# Side-chain replacements in a nanobody against a Bifidobacteriaceae hydrolase

The starting design is a 124-residue nanobody that lies against a metal-dependent hydrolase from Bifidobacteriaceae, using both its framework and its CDR loops. All structures and binding effects described here are computed, not measured.

Target sequence: MTVLLTRKRIKNMYLRIRPVDGAITVSAPLRMQRATIEDFIRAHRAWINRTQHSMGDARRHQQPTQPGSSTLSAHELFMLSWPPERQQAAKQYLRARIPQLAHKWTRIIGRAPTSITYRAMTSRWGSCTPATGRIRLNLELALVPEPLMEYVLVHELVHLWEPGHGAGFQRRMDSLMPDWKQRRHDLNTLWRF

Starting nanobody: QVQLQESGGGLVQPGSSLRLSCAASGFTFSIYSMHWVRQAPGKGPEWVSSIEAYKLIKNYATSVKGRFSISRDNPSKTLYLQMNSLRPEDSAVYYCAAFGPPRSGGSRGGKAYRGQGTQVTVSS

Modelled complex:
Amino acid sequence: MTVLLTRKRIKNMYLRIRPVDGAITVSAPLRMQRATIEDFIRAHRAWINRTQHSMGDARRHQQPTQPGSSTLSAHELFMLSWPPERQQAAKQYLRARIPQLAHKWTRIIGRAPTSITYRAMTSRWGSCTPATGRIRLNLELALVPEPLMEYVLVHELVHLWEPGHGAGFQRRMDSLMPDWKQRRHDLNTLWRF
Amino acid sequence: QVQLQESGGGLVQPGSSLRLSCAASGFTFSIYSMHWVRQAPGKGPEWVSSIEAYKLIKNYATSVKGRFSISRDNPSKTLYLQMNSLRPEDSAVYYCAAFGPPRSGGSRGGKAYRGQGTQVTVSS
Repeated sequence: MTVLLTRKRIKNMYLRIRPVDGAITVSAPLRMQRATIEDFIRAHRAWINRTQHSMGDARRHQQPTQPGSSTLSAHELFMLSWPPERQQAAKQYLRARIPQLAHKWTRIIGRAPTSITYRAMTSRWGSCTPATGRIRLNLELALVPEPLMEYVLVHELVHLWEPGHGAGFQRRMDSLMPDWKQRRHDLNTLWRF
Repeated sequence: QVQLQESGGGLVQPGSSLRLSCAASGFTFSIYSMHWVRQAPGKGPEWVSSIEAYKLIKNYATSVKGRFSISRDNPSKTLYLQMNSLRPEDSAVYYCAAFGPPRSGGSRGGKAYRGQGTQVTVSS
């Protein structure tokens, strides 16, 4: 068994198996005794052998190395990225800001939604069901500047009058929020800073 | 095309530190929120940490808060996870995941990518 030992300015040793050839690589503290390193390798021989074997099989058959219990879909990963504590923080912020903006804009627009709810959404900043008047806003709006959050709210409120994005929708947006196209652009490019 | 390649895993003793890296290519890294997710053998996946594209806001699972630190370097298109005071229960395959921004106005957006994972094993 060949072990590639490198001594470094670190506090604890670690062992890796190099994927290309299965070589055992150990990074160890500058002054750690060789016997201690050898004992660590010996104590974990089963792990080393399993890992080398798993890498050898992957090289010969191009099979995935030991995955977890299942492959996660993009949706599953997204939902995992919104644990309860992250959701509650975002909801708390939006509940403190959105009602005031909605009060302002529903008076101007002349219609009110039946509900505004907040949820994690993969692909949209918001949505509106015109037939029911229900509006859904993305939790990520808690992370953007308020003028951009306001743009999304107004966009969804206008759908109470204009279900699509045609000329009627655009005329209403132009009248209500003349800079709405700039705000849409800013929202789409926000993270370029 | 799109690639997310994790590295930096290995076998360490309890109390050790490790730094994971995730090299990204094939998409505009700077506009994606970046996340670490882990999965131990025989268990469901667990979200670990995230760093947003805008404002670089960082979030951590309660089980790792105070011990782990997430960071990103947009010029090199690399995500990092500094793991300190490692415990046996931290043993898992660690994956990086990237989520694109949503779109307004009914447009579709928000692409998601995941890497192959890197194994972290904490054992005496």

Numbering is sequential along each chain and follows no antibody scheme. Nanobody L11 pairs its backbone with target strand residue L15 and rests against target F40, H44 and W47. Nanobody V37, P45, W47 and F99 cover the helical patch around target L77 to S81. CDR1 meets target W191, E52 in CDR2 forms a salt bridge with target R86, and CDR3 makes backbone hydrogen bonds to target S123 and W125.

## Step 1: F99L

F99 in CDR3 lies against target L77 and F78. With leucine there, predicted binding is improved, and this variant becomes the reference, the design to beat. L99 keeps both contacts and adds target A74, so a smaller, nonaromatic hydrophobe may fit this helix more comfortably.

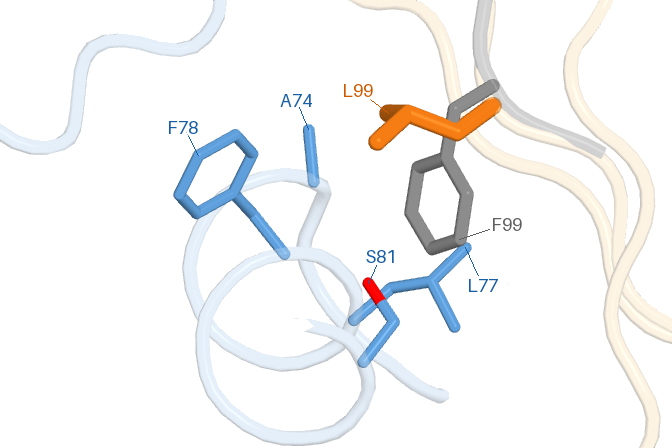
F99L beside target A74, L77, F78 and S81, with the old side chain gray, the new one orange and target residues blue. In every panel, a dashed line is a polar contact in that particular model; only those that persist from model to model count as bonds in the text.

## Step 2: A98V, S104Y and S107D

In CDR3, A98 grazes target L77, S104 hydrogen-bonds to target Y151 and N188, and S107 skims target S123 and R124. Predicted binding is reduced. No reliable pose emerges, so crowding by tyrosine at a small polar site is only a guess.

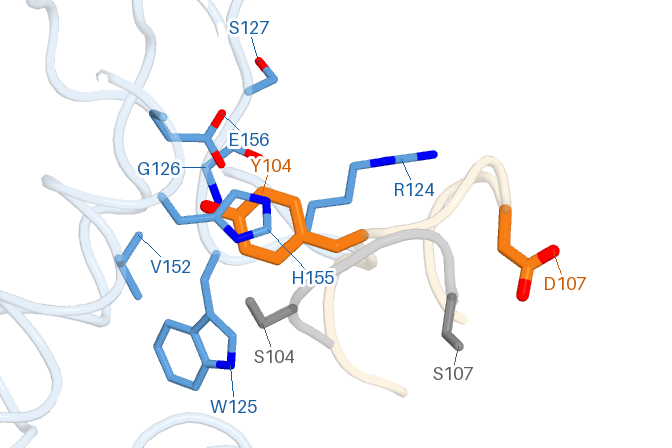
S104Y and S107D, laid onto the earlier pose, near target R124, W125 and H155.

## Step 3: R103Y

R103 in CDR3 pairs its backbone with those of target S123 and W125. Tyrosine reduces predicted binding and leaves the placement uncertain. The side chain apparently matters, although these backbone contacts do not explain why.

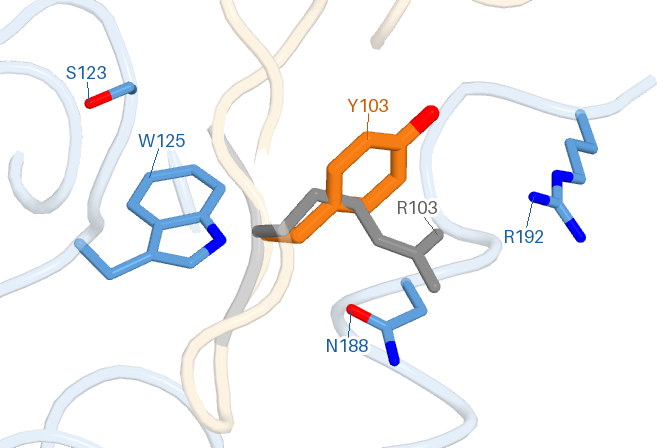
R103Y with target S123, W125, N188 and R192.

## Step 4: Y54M

Y54 in CDR2 touches target P145, L190 and W191. Predicted binding is essentially unchanged, so the reference stays. Methionine retains target L190 and W191, suggesting that a flexible hydrophobe can stand in for the ring.

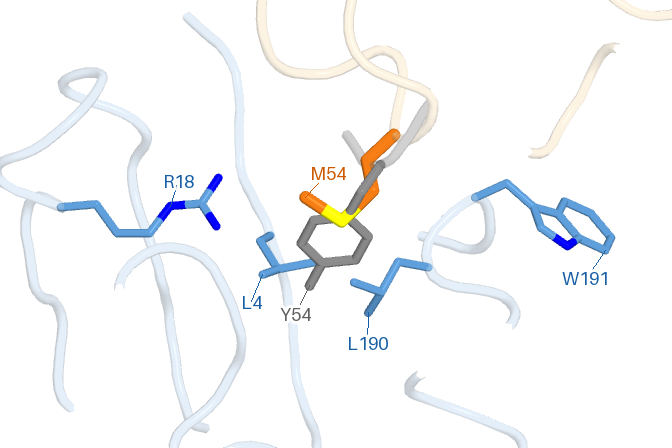
Y54M near target L190 and W191, with the old binder laid onto the new pose.

## Step 5: Y54V

Valine now replaces the same tyrosine beside target P145, L190 and W191. This leaves predicted binding about the same, and Y54 is kept. V54 contacts target W191 and F193, so the patch seems to accept nonpolar groups of several shapes.

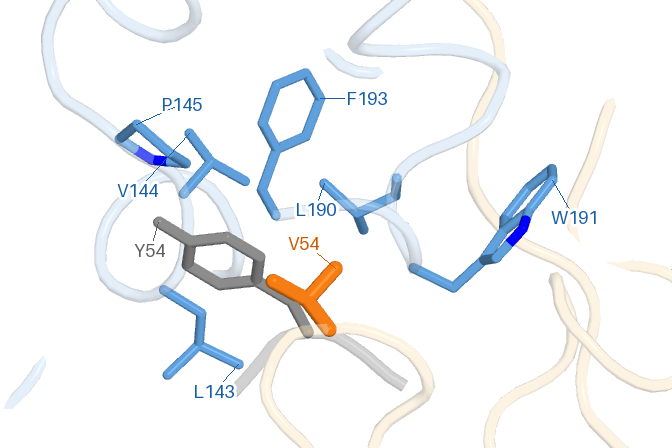
Y54V with target P145, L190, W191 and F193.

## Step 6: N59D, R108I and A112V

N59 in CDR2 hydrogen-bonds to target R86. In CDR3, R108 touches target S123 near the similarly charged R124, and A112 meets target A74. Predicted binding is sharply reduced, and the complex cannot be modelled confidently. Branched valine might crowd the target helix, but no replacement is isolated.

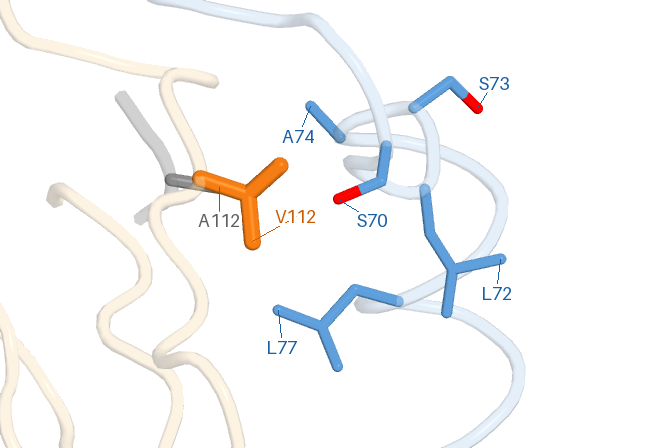
A112V with target L72, S73, A74 and L77.

## Step 7: G106L

G106 in CDR3 only brushes target R124 and H165. With leucine, predicted binding is reduced. There is no dependable pose to inspect, but the loop may need glycine's flexibility or lack room for a side chain.

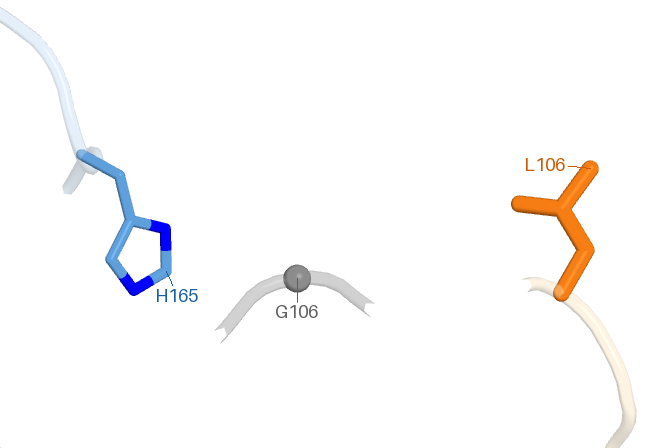
G106L, laid onto the earlier pose, near target H165.

## Step 8: A53Q and G110M

A53 in CDR2 rests on target W191, while G110 in CDR3 lightly meets target A74, T122 and S123. The pair reduces predicted binding. Q53 keeps its partner and M110 lies against target A74, F78 and T122, but nanobody L99 loses target A74. Methionine may be adding contacts at a neighbor's expense.

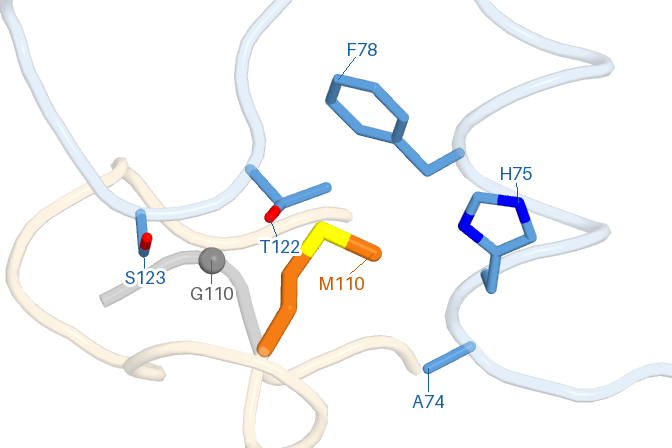
G110M with target A74, F78 and T122.

## Step 9: I31N, P102F and G110A

I31 in CDR1 touches target W191 and R192, P102 in CDR3 sits against target R124 and W125, and G110 has only glancing contacts. Predicted binding is improved, and all three enter the reference.

The pose shifts. N31 hydrogen-bonds to the backbone of target L190, and A110 reaches target F78. F102 spreads along target T122 to W125, its backbone bonding to target E140. Both the polar bonds and the added packing plausibly help, though their shares cannot be separated.

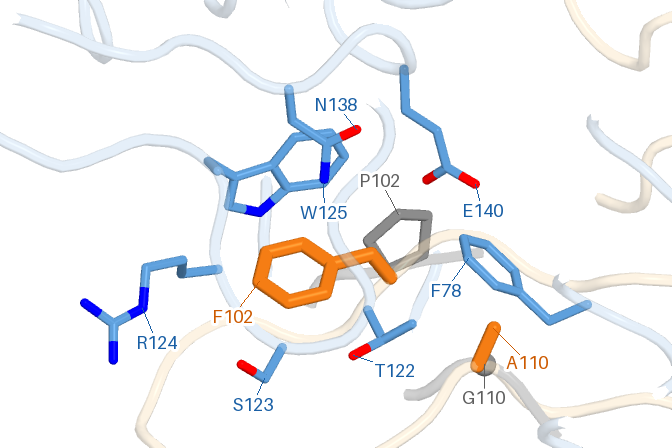
P102F and G110A with target F78, T122 to W125 and E140.

## Step 10: Y54R, N59F and K111L

Y54 now covers target L143 to P145, N59 touches target R86, and K111 in CDR3 meets target F193. Together, the replacements reduce predicted binding. F59 adds target A89, but R54 and L111 hardly engage the target. Charged arginine may suit the nonpolar patch less well than methionine or valine did in the earlier pose.

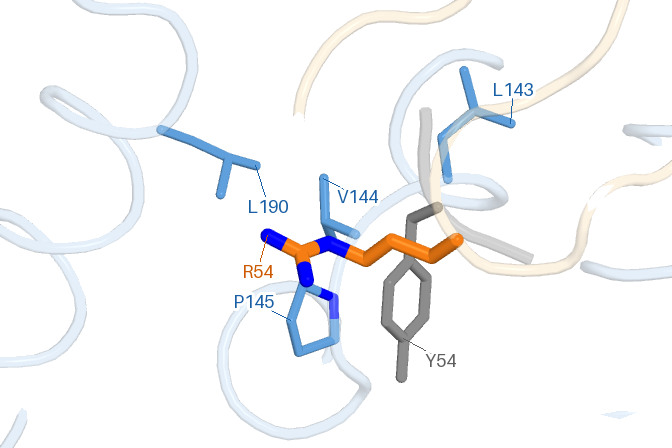
Y54R with target L143, V144, P145 and L190.

## Step 11: Y32F, K55W and R103W

Y32 in CDR1 touches target F193, and R103 lies against target R192 despite their like charges. K55 in CDR2 hydrogen-bonds to target Y93 and the backbone of target A142. The result is a large reduction in predicted binding, with no trustworthy pose. Two bulky indoles may be hard to accommodate, and lysine's bonds are probably lost.

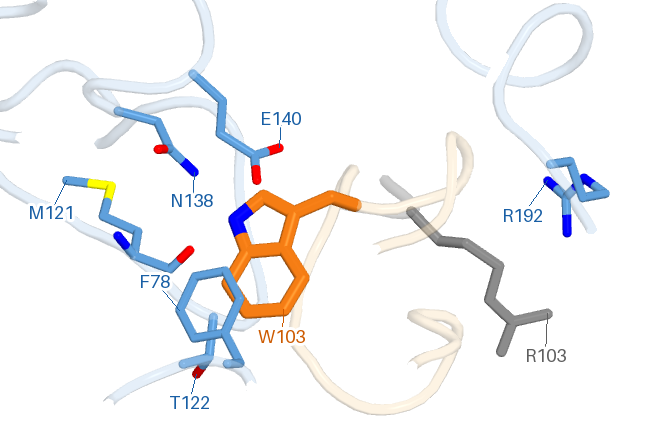
R103W, laid onto the earlier pose, near target F78, E140 and R192.

## Step 12: N31H and K55F

Both original residues bond to target backbone, N31 at L190 and K55 at A142. Predicted binding is greatly reduced. H31 makes no stable contact and F55 merely skims target A142 and V144, which suggests that at least one of these polar anchors is important.

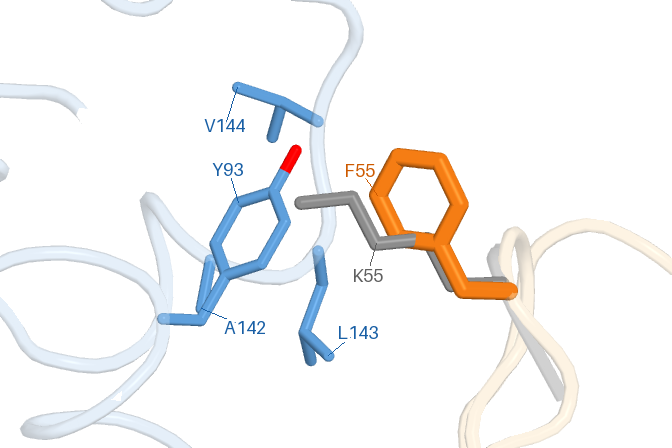
K55F with target Y93, A142, L143 and V144.

## Step 13: N31F, F102L and A112L

N31 bonds to target L190, F102 covers target T122 to W125, and A112 touches target A74 and L77. Here predicted binding is reduced. F31 touches target F193 but lacks the hydrogen bond, L102 moves to target F78 and E140, and L112 keeps only target L77. The lost bond or lost loop coverage could be responsible.

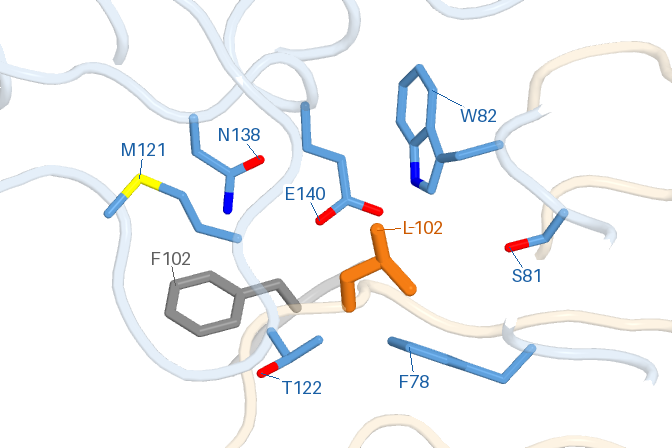
F102L with target F78, T122 and E140.

## Step 14: E52D and S107F

E52 forms the salt bridge with target R86 and touches target L143, while S107 has no persistent partner. Predicted binding is effectively unchanged, and neither replacement is kept. D52 retains target L143 but loses the bridge, and F107 grazes target S123. The bridge may contribute little, unless other contacts offset its loss.

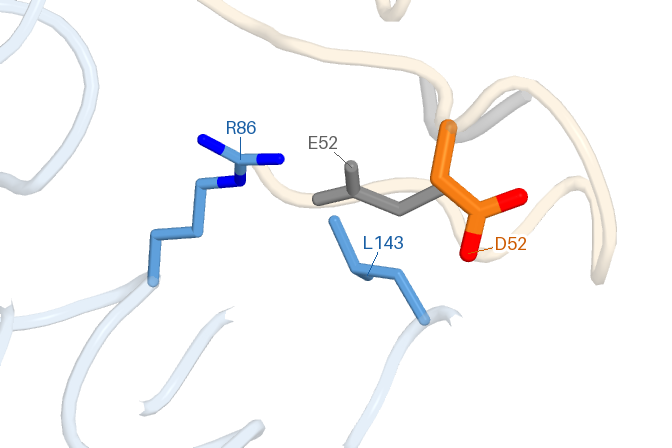
E52D with target R86 and L143.

## Step 15: H35N and L99F

H35 in CDR1 contacts target S81 and R86, and L99 contacts target L77 and S81. This combination strongly reduces predicted binding and gives no convincing placement. A penalty for phenylalanine would agree with step 1, though losing histidine may add to it.

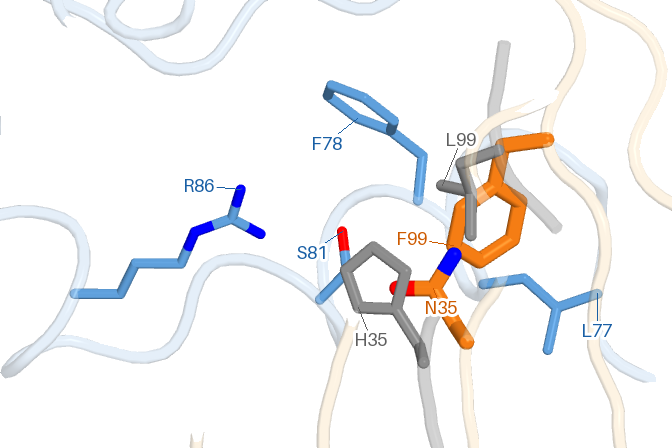
L99F and H35N with target L77, F78, S81 and R86.

## Step 16: K55N and G100L

K55 bonds to target Y93 and A142, while G100 in CDR3 just reaches target E140. Predicted binding is improved, making this the reference. N55 preserves the bond to the target A142 backbone and rests against target Y93, and L100 gains target F193. Nearby, F102 leaves target S123 and R124 and picks up target F78. Keeping a polar anchor while adding hydrophobic contact is a likely explanation, but neither replacement is tested alone.

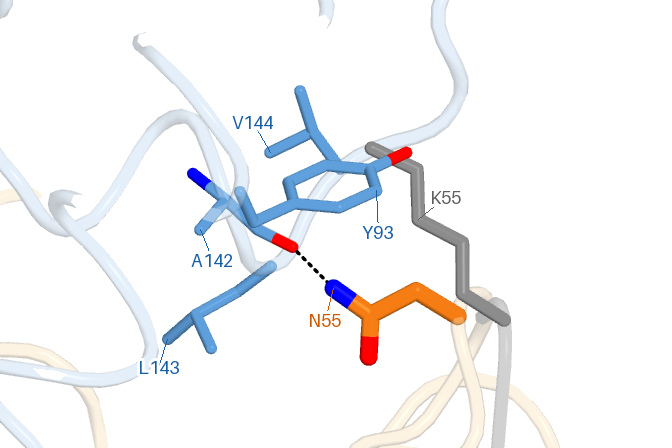
K55N with target Y93, A142, L143 and V144.

## The design with I31N, K55N, F99L, G100L, P102F and G110A

The best design overall combines steps 1, 9 and 16. Its predicted binding is greatly improved over the start, with moderate confidence in the modelled interface.

Final sequence: QVQLQESGGGLVQPGSSLRLSCAASGFTFSNYSMHWVRQAPGKGPEWVSSIEAYNLIKNYATSVKGRFSISRDNPSKTLYLQMNSLRPEDSAVYYCAALLPFRSGGSRGAKAYRGQGTQVTVSS

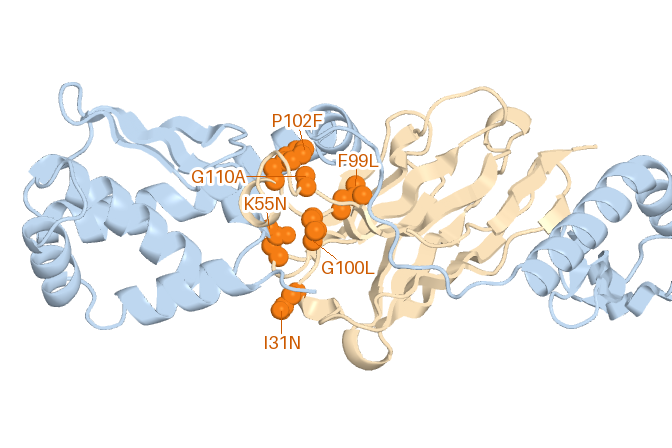
The whole final complex, with the target pale blue, the binder pale orange and side chains that differ from the start as orange spheres.

## What this target wants from a binder

The predictions favor hydrophobic CDR3 side chains: leucine at 99 near target S81, leucine at 100 on target F193, and phenylalanine at 102 against target L77, F78 and T122. They also favor compact hydrogen-bonding residues, with asparagines at nanobody 31 and 55 reaching the target backbone at L190 and A142, and a small alanine at nanobody 110. Of these preferences, only the one at 99 rests on a single replacement. The framework contacts around nanobody L11 also carry the modelled interface, but are never varied.

Nanobody position 54 tolerates methionine or valine, at least in the earlier pose. On the binder, the predictions argue against aromatics at 103 and leucine at 106. Less directly, from combined replacements, they disfavor rings at 31 and 55, arginine at 54, and larger side chains at 110 and 112.